The target is a bacterial sulfurtransferase of the TusA family, a group of small sulfur-carrier proteins, and the binder is an antibody Fv.

Target sequence: MDVKEDHLLDARGLKCPMPSVKTALALEQLESGGIVKVIIDDPVSRNDLPQWVKGNGHHVLGIEEKDDCVEVYVKKGGG

Starting Fv: VH: DVKLVESGGGLVKPGGSLKLSCAASGFTFSRAFMSWVRQTPEKRLEWVAIILDGGSLAYYSDSVKGRFTISRDNAKNTLYLQMSSLKSEDTAMYYCTRGGQTAEFGLAFAYWGQGTSVTVSS VL: DIQMTQSPASLSASVGETVTITCRASGNIGNELAWYQQKQGKSPQLLVYNANNLADGVPSRFSGSGSGTQYSLKINSLQPEDFGSYYCQHLWGAPFTFGGGTKLEIK

Backbone model:
């Protein structure tokens, strides 16, 4: 992913729903268009986090698979 | 001012059903994480369920999975708890709570209603 | 699941005394810990969030501390309005379990 994030959220070790909850809190601190990179390793959250992002008017810019985790790039919607 | 008002509690027999409501005002309801917490007669606090903003994702304690359903109606600013297959262990005061979606309080349950009483008894 | 062990279960103290209530988590909770006060006949109220941050309107005689698995709530110079029950809760992940509570009574 060639996108520079404004904030890194390392959510490894957290179980659902906490990656989504913490992503919401991180987005509150950003202006519209701000980008959070979220790192998760919870199998349920791999599905639930993108669902939450899209359902709340934000955008998934990309998802990068790594050996033991997934990196999700989230762009804050206009509100 | 944030205000949460629970209703729908009562006396019910084991195996029965009951639907609790929580009327919310003073904040943007659709953007809030909402939970139910209950307090047993022994004064223990037990988290019951959470529903995320947007309303499609909900999570439950093991003690209520498969029997309780949390839901929300964002147009009416109302949180619900549908309870089924009630047991005596479900006897408690049920509180509606708003989980944090602000950095001021982190994830803490900063706002609580007055509660509604549920008694499950023969 | 993370269990919260809160102690003591009850405590008697006089106005003006300093008391400490503790919570131990069965696993690291990364300072995702809240303290609540519940006065007789009332709903719980948030006192402390993120282990050591006072909620709005909470007097400075209250303080939270700790990290990892060990957390404390300290109340300096007890006032008559401080008597009641206190609960900790972790917010590390569902289930968001509470400690068993501490009843603080006037001596």

The site centers on a loop running from Gly13 to Pro17 and the helix that follows it, from Met18 to Gln29. A second helical segment contributes Asp48, Gln51, Trp52 and Asn56. Binder residues carry the prefix H: or L: for the heavy or light chain and are numbered sequentially along each chain; target residues have no prefix.

Nothing here is measured: all structures and effects on binding come from computational prediction. Each design is built on, and compared with, the best one so far, called the incumbent.

## Design 1: L:A94S

The substitution L:A94S in CDR-L3 is predicted to strengthen binding. L:Ala94 only grazes Cys16 and Pro17, whereas L:Ser94 forms a backbone-to-backbone hydrogen bond with Cys16. Because this bond does not use the serine hydroxyl, the benefit may come from a small shift in how the loop sits. The substitution is carried forward.

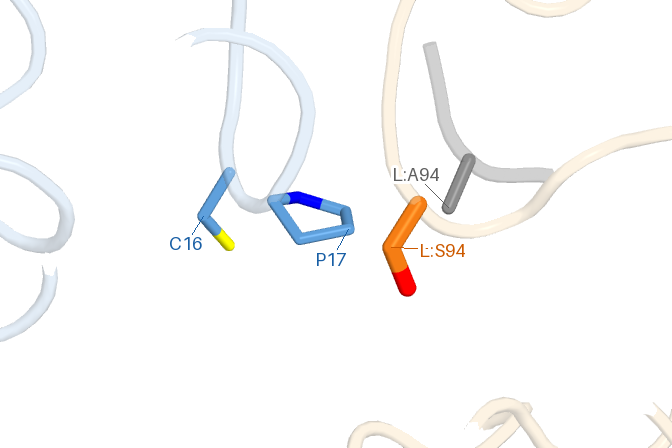
L:A94S beside Cys16 and Pro17, with the old side chain in gray, the new one in orange and target residues in blue. In every panel, a dashed line is a polar contact in that particular model; the text follows the consensus of the predictions, so the two can differ.

## Design 2: H:R31K

With H:R31K in CDR-H1, predicted binding is about unchanged from the incumbent. H:Arg31 forms a salt bridge with Glu28, while lysine makes only marginal contact with it. The retained positive charge may still attract the carboxylate without a close pairing. The incumbent keeps its arginine.

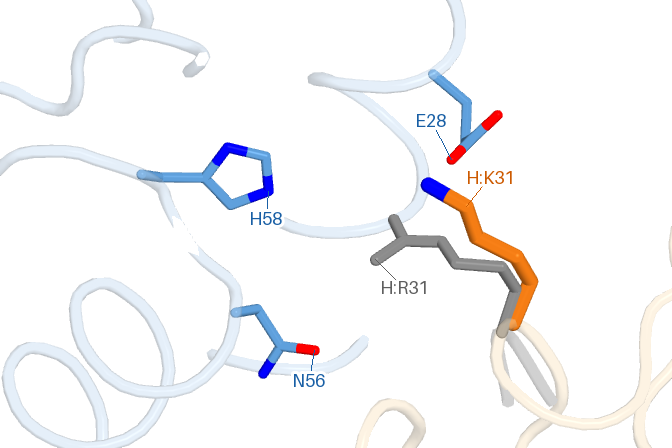
H:R31K with target residues Glu28, Asn56 and His58.

## Design 3: H:R31N

For H:R31N, the computed verdict is a loss. The salt bridge again gives way to marginal contact with Glu28, but asparagine is also shorter and uncharged. The contrast with lysine suggests that a long, positive side chain matters more here than the exact geometry of the bridge. H:Arg31 stays.

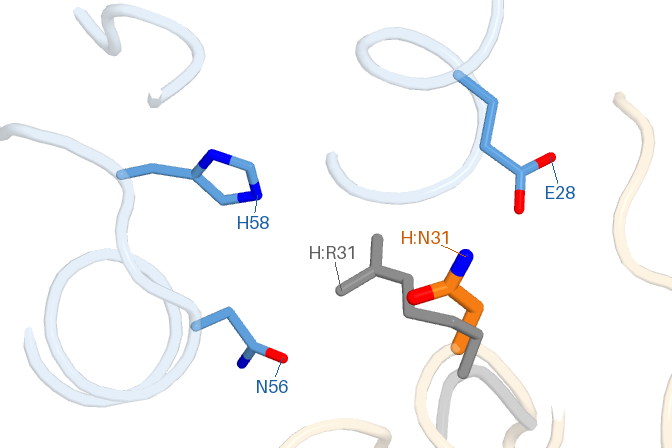
H:R31N with target residues Glu28, Asn56 and His58.

## Design 4: H:I50L

Variant H:I50L, in CDR-H2, has lower predicted affinity than the incumbent. Both isoleucine and leucine lie at the fringe of Pro17, so the contacts do not explain the difference. The substitution is discarded.

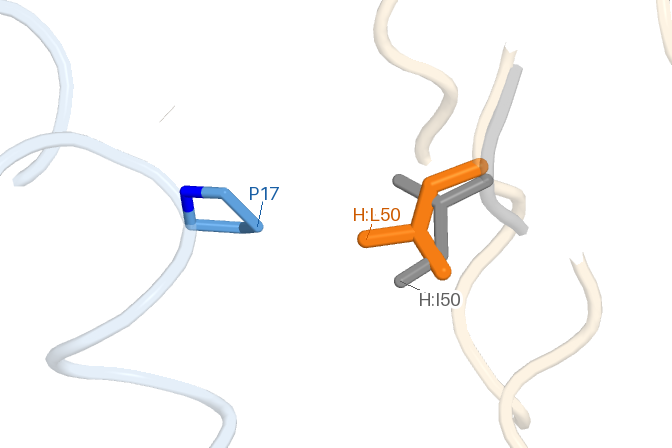
H:I50L near Pro17 of the target.

## Design 5: H:A103L

H:A103L in CDR-H3 is expected to strengthen binding. H:Ala103 scarcely reaches Leu25 and Gln29, and the longer leucine packs against both. It probably helps by covering exposed nonpolar surface on the helix that a methyl group leaves open. This design becomes the incumbent, carrying L:A94S + H:A103L.

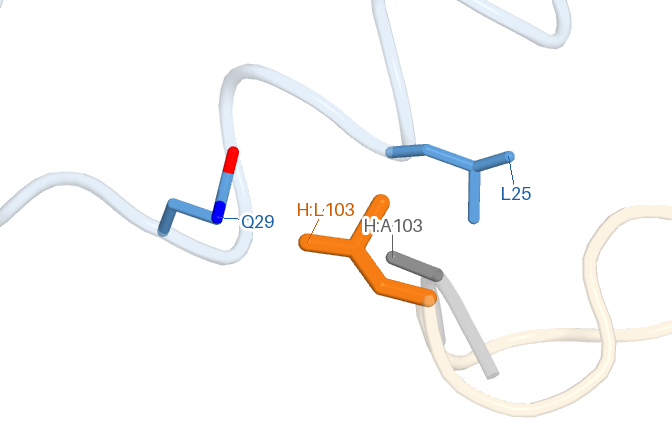
H:A103L with Leu25 and Gln29 of the target.

## Design 6: L:E32V

With L:E32V in CDR-L1, modelled binding is greatly weakened. L:Glu32 forms a salt bridge with Lys22, whereas valine has no persistent contact with the target. A short nonpolar side chain cannot replace the carboxylate as a partner for the lysine, which probably accounts for the drop. The glutamate is retained.

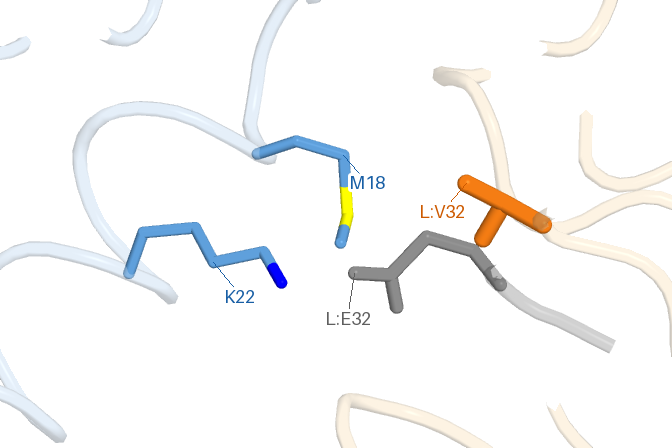
L:E32V with target residues Met18 and Lys22.

## Design 7: L:E32W

The predicted result of L:E32W is a large loss. Tryptophan packs against Met18 and Lys22, but the salt bridge is gone. Elsewhere, H:Asp53 loses its packing with Trp52, and H:Leu103 its packing with Gln29. Added nonpolar contact appears not to compensate for the missing charge, and the bulky ring may also displace the Fv. The incumbent stands.

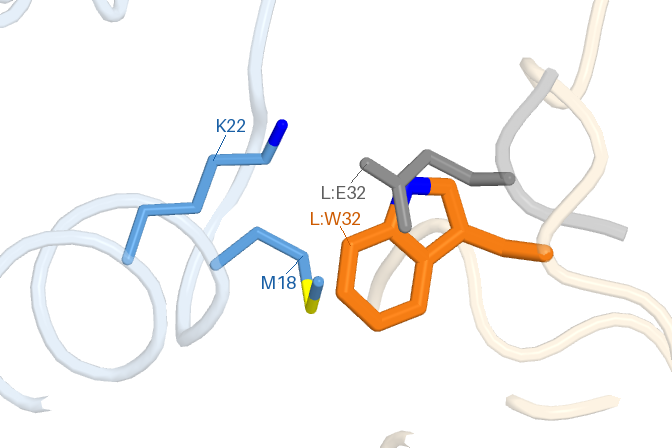
L:E32W with target residues Met18 and Lys22.

## Design 8: H:G106L

Variant H:G106L, in CDR-H3, shows a sharp decrease in computed affinity. H:Gly106 barely meets Leu25, and the new leucine packs against it, so the contacts alone do not account for the result. The loop may need the backbone freedom of glycine, or may have little room for a side chain here. The glycine is kept.

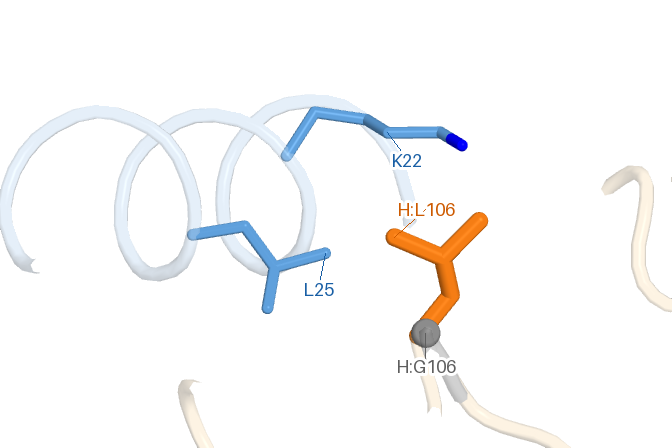
H:G106L with target residues Lys22 and Leu25.

## Design 9: L:E32I

L:E32I is predicted to weaken binding, though less severely than valine or tryptophan at this position. Isoleucine gives up the salt bridge with Lys22 for a glancing contact with Leu14, and H:Leu103 loses its packing with Gln29. All three replacements remove the negative charge, the likeliest common cause of their decline. L:Glu32 remains.

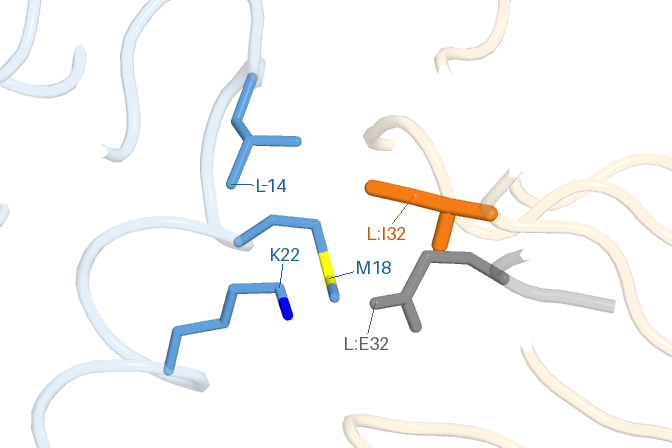
L:E32I with target residues Leu14, Met18 and Lys22.

## Design 10: L:W92N

With L:W92N in CDR-L3, predicted binding improves on the incumbent. L:Trp92 packs against Gly13 and Leu14. Asparagine preserves the Leu14 contact, hydrogen-bonds to the backbone of Gly13, and makes a backbone-to-backbone hydrogen bond with Lys15. The exposed peptide groups of this target loop seem better served by a small amide than by a large ring.

The rest of the interface also adjusts: H:Leu103 gains packing with Lys22 and Ala26, and L:Glu32 with Leu14, while H:Leu57 loses its contact with Asp48. The incumbent now carries L:A94S + H:A103L + L:W92N.

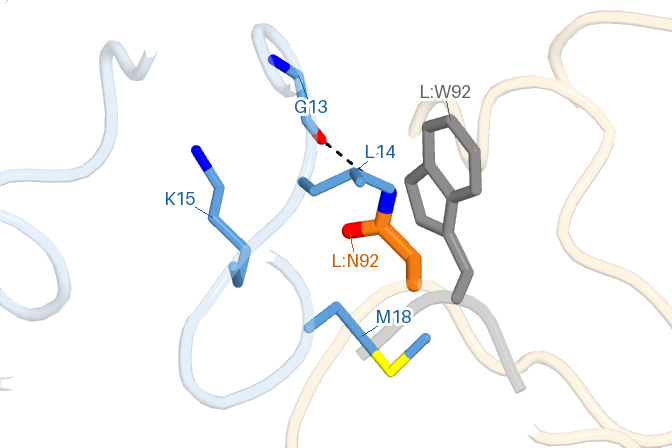
L:W92N with target residues Gly13, Leu14, Lys15 and Met18.

## Design 11: H:F33I

For H:F33I in CDR-H1, the model indicates a loss. In the incumbent, the ring of H:Phe33 spans Val21, Ala24 and Leu25, whereas isoleucine reaches only Val21. H:Ser56 gains a hydrogen bond with Asn56, and the bond from L:Asn92 to the Lys15 backbone is no longer made through the binder's main chain. Reduced coverage of the hydrophobic helix face is the most plausible cause, and the phenylalanine stays.

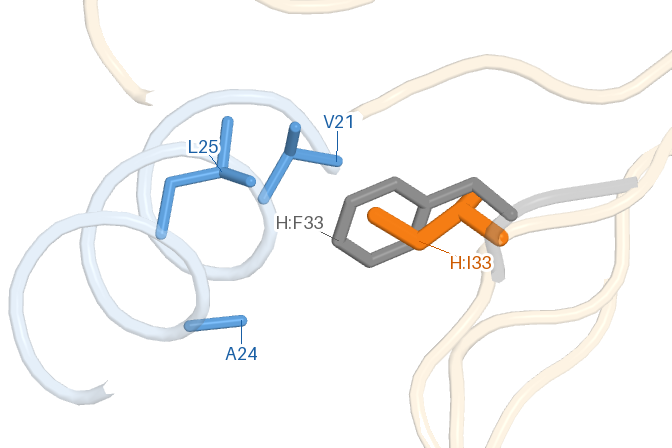
H:F33I with Val21, Ala24 and Leu25 of the target.

## Design 12: H:Y59F

Variant H:Y59F, in CDR-H2, has reduced predicted affinity. Phenylalanine packs against Cys16 and Pro17 as tyrosine does, but lacks the hydroxyl that hydrogen-bonds to Asp48. The same secondary changes at H:Ser56 and L:Asn92 appear as in the previous design. With the ring packing preserved, the missing hydrogen bond is the likely cost. The tyrosine is retained.

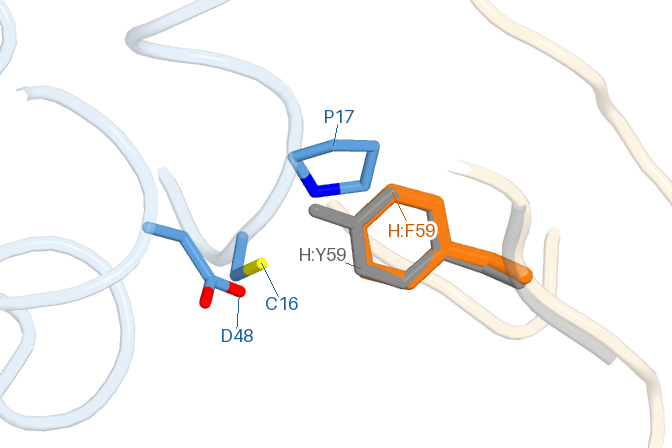
H:Y59F with target residues Cys16, Pro17 and Asp48.

## Design 13: H:L57I

H:L57I in CDR-H2 is computed to weaken binding greatly. Both isomers pack against Gln51 and Trp52, and the only contact lost is between H:Leu103 and Ala26, which hardly explains so large an effect. Isoleucine branches closer to the backbone and may fit this loop less well. H:Leu57 is kept.

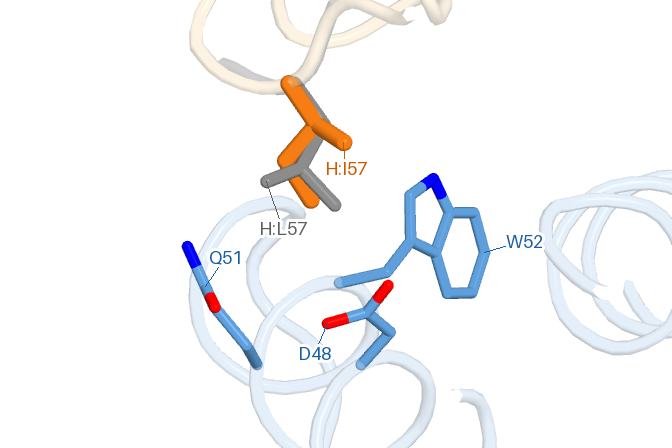
H:L57I with target residues Asp48, Gln51 and Trp52.

## Design 14: L:S94A

With the reversion L:S94A, expected binding is essentially unchanged. Alanine now makes the same backbone-to-backbone hydrogen bond with Cys16 as serine. The hydroxyl therefore appears dispensable in this background, perhaps because L:Asn92 helps hold CDR-L3 against the target loop. The incumbent keeps the serine.

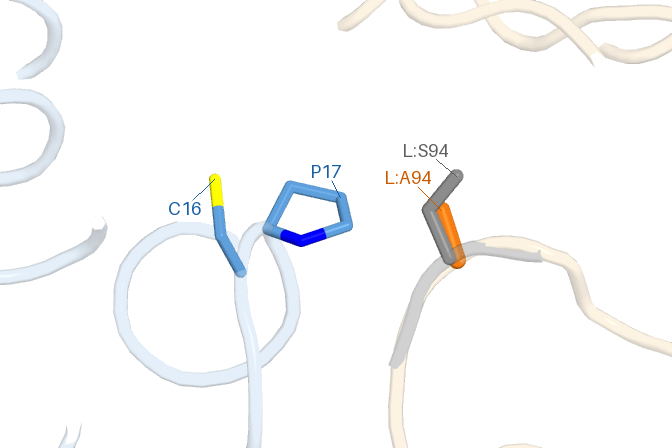
L:S94A beside Cys16 and Pro17 of the target.

## Design 15: L:G93Y

The predicted verdict on L:G93Y, in CDR-L3, is a large loss. L:Gly93 lightly contacts Lys15, Cys16 and Met18, while tyrosine packs against Lys15. H:Leu57 regains Asp48, but H:Leu103 loses its packing with Lys22 and Ala26, and L:Glu32 with Leu14. This reverses the wider adjustments that came with L:W92N, suggesting that a bulky residue here disturbs the seating of the Fv. The substitution is discarded.

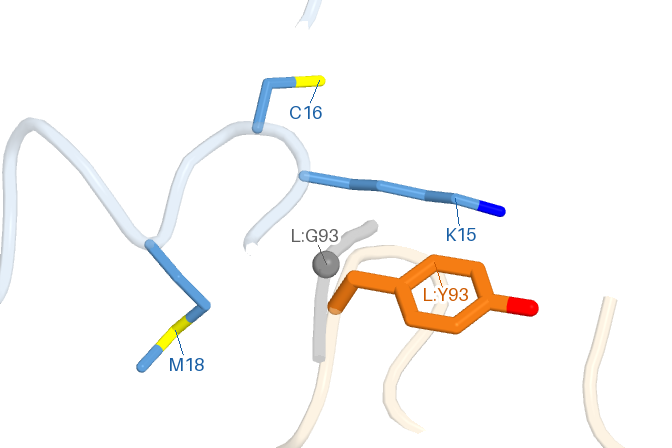
L:G93Y with target residues Lys15, Cys16 and Met18.

## Final design and target preferences

The best design overall is Design 10, carrying L:A94S + H:A103L + L:W92N. It is predicted to bind far better than the starting Fv, and its interface is modelled with confidence.

Final Fv: VH: DVKLVESGGGLVKPGGSLKLSCAASGFTFSRAFMSWVRQTPEKRLEWVAIILDGGSLAYYSDSVKGRFTISRDNAKNTLYLQMSSLKSEDTAMYYCTRGGQTLEFGLAFAYWGQGTSVTVSS VL: DIQMTQSPASLSASVGETVTITCRASGNIGNELAWYQQKQGKSPQLLVYNANNLADGVPSRFSGSGSGTQYSLKINSLQPEDFGSYYCQHLNGSPFTFGGGTKLEIK

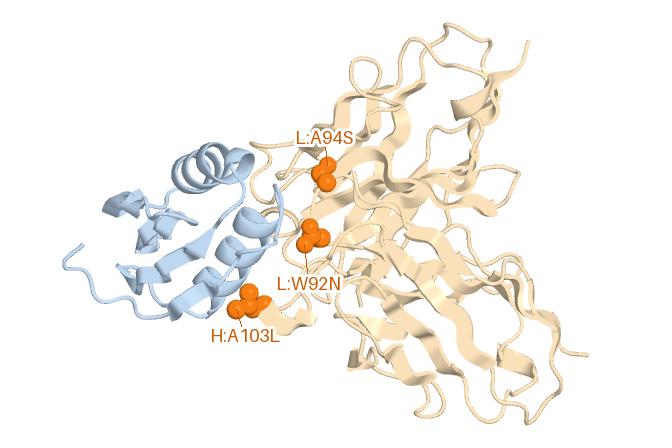
The final complex, with the target in pale blue, the binder in pale orange and the side chains that differ from the start as orange spheres.

Along the target loop from Gly13 to Cys16, the predictions favor backbone hydrogen bonds from a compact CDR-L3, with asparagine at L:92, glycine at L:93, and serine or alanine at L:94. On the following helix, they favor hydrophobic cover from phenylalanine at H:33 and leucine at H:103, together with complementary charges: glutamate at L:32 for Lys22, and arginine or lysine at H:31 for Glu28. Tyrosine at H:59 both covers Pro17 and hydrogen-bonds to Asp48, and leucine is preferred at H:57 against Gln51 and Trp52.

H:Leu52, H:Asp53, H:Leu107 and L:Phe96 complete the modelled interface around Pro17, Met18, Val21 and Trp52, although no alternatives are tested at these positions.

The predictions disfavor neutralizing either charged position, removing the hydroxyl of H:Tyr59, trading the ring of H:Phe33 for isoleucine, and placing bulky residues at H:Gly106 or L:Gly93. Even exchanges between leucine and isoleucine are unfavorable at H:50 and H:57, so neither a conservative substitution nor added packing can be assumed to be harmless.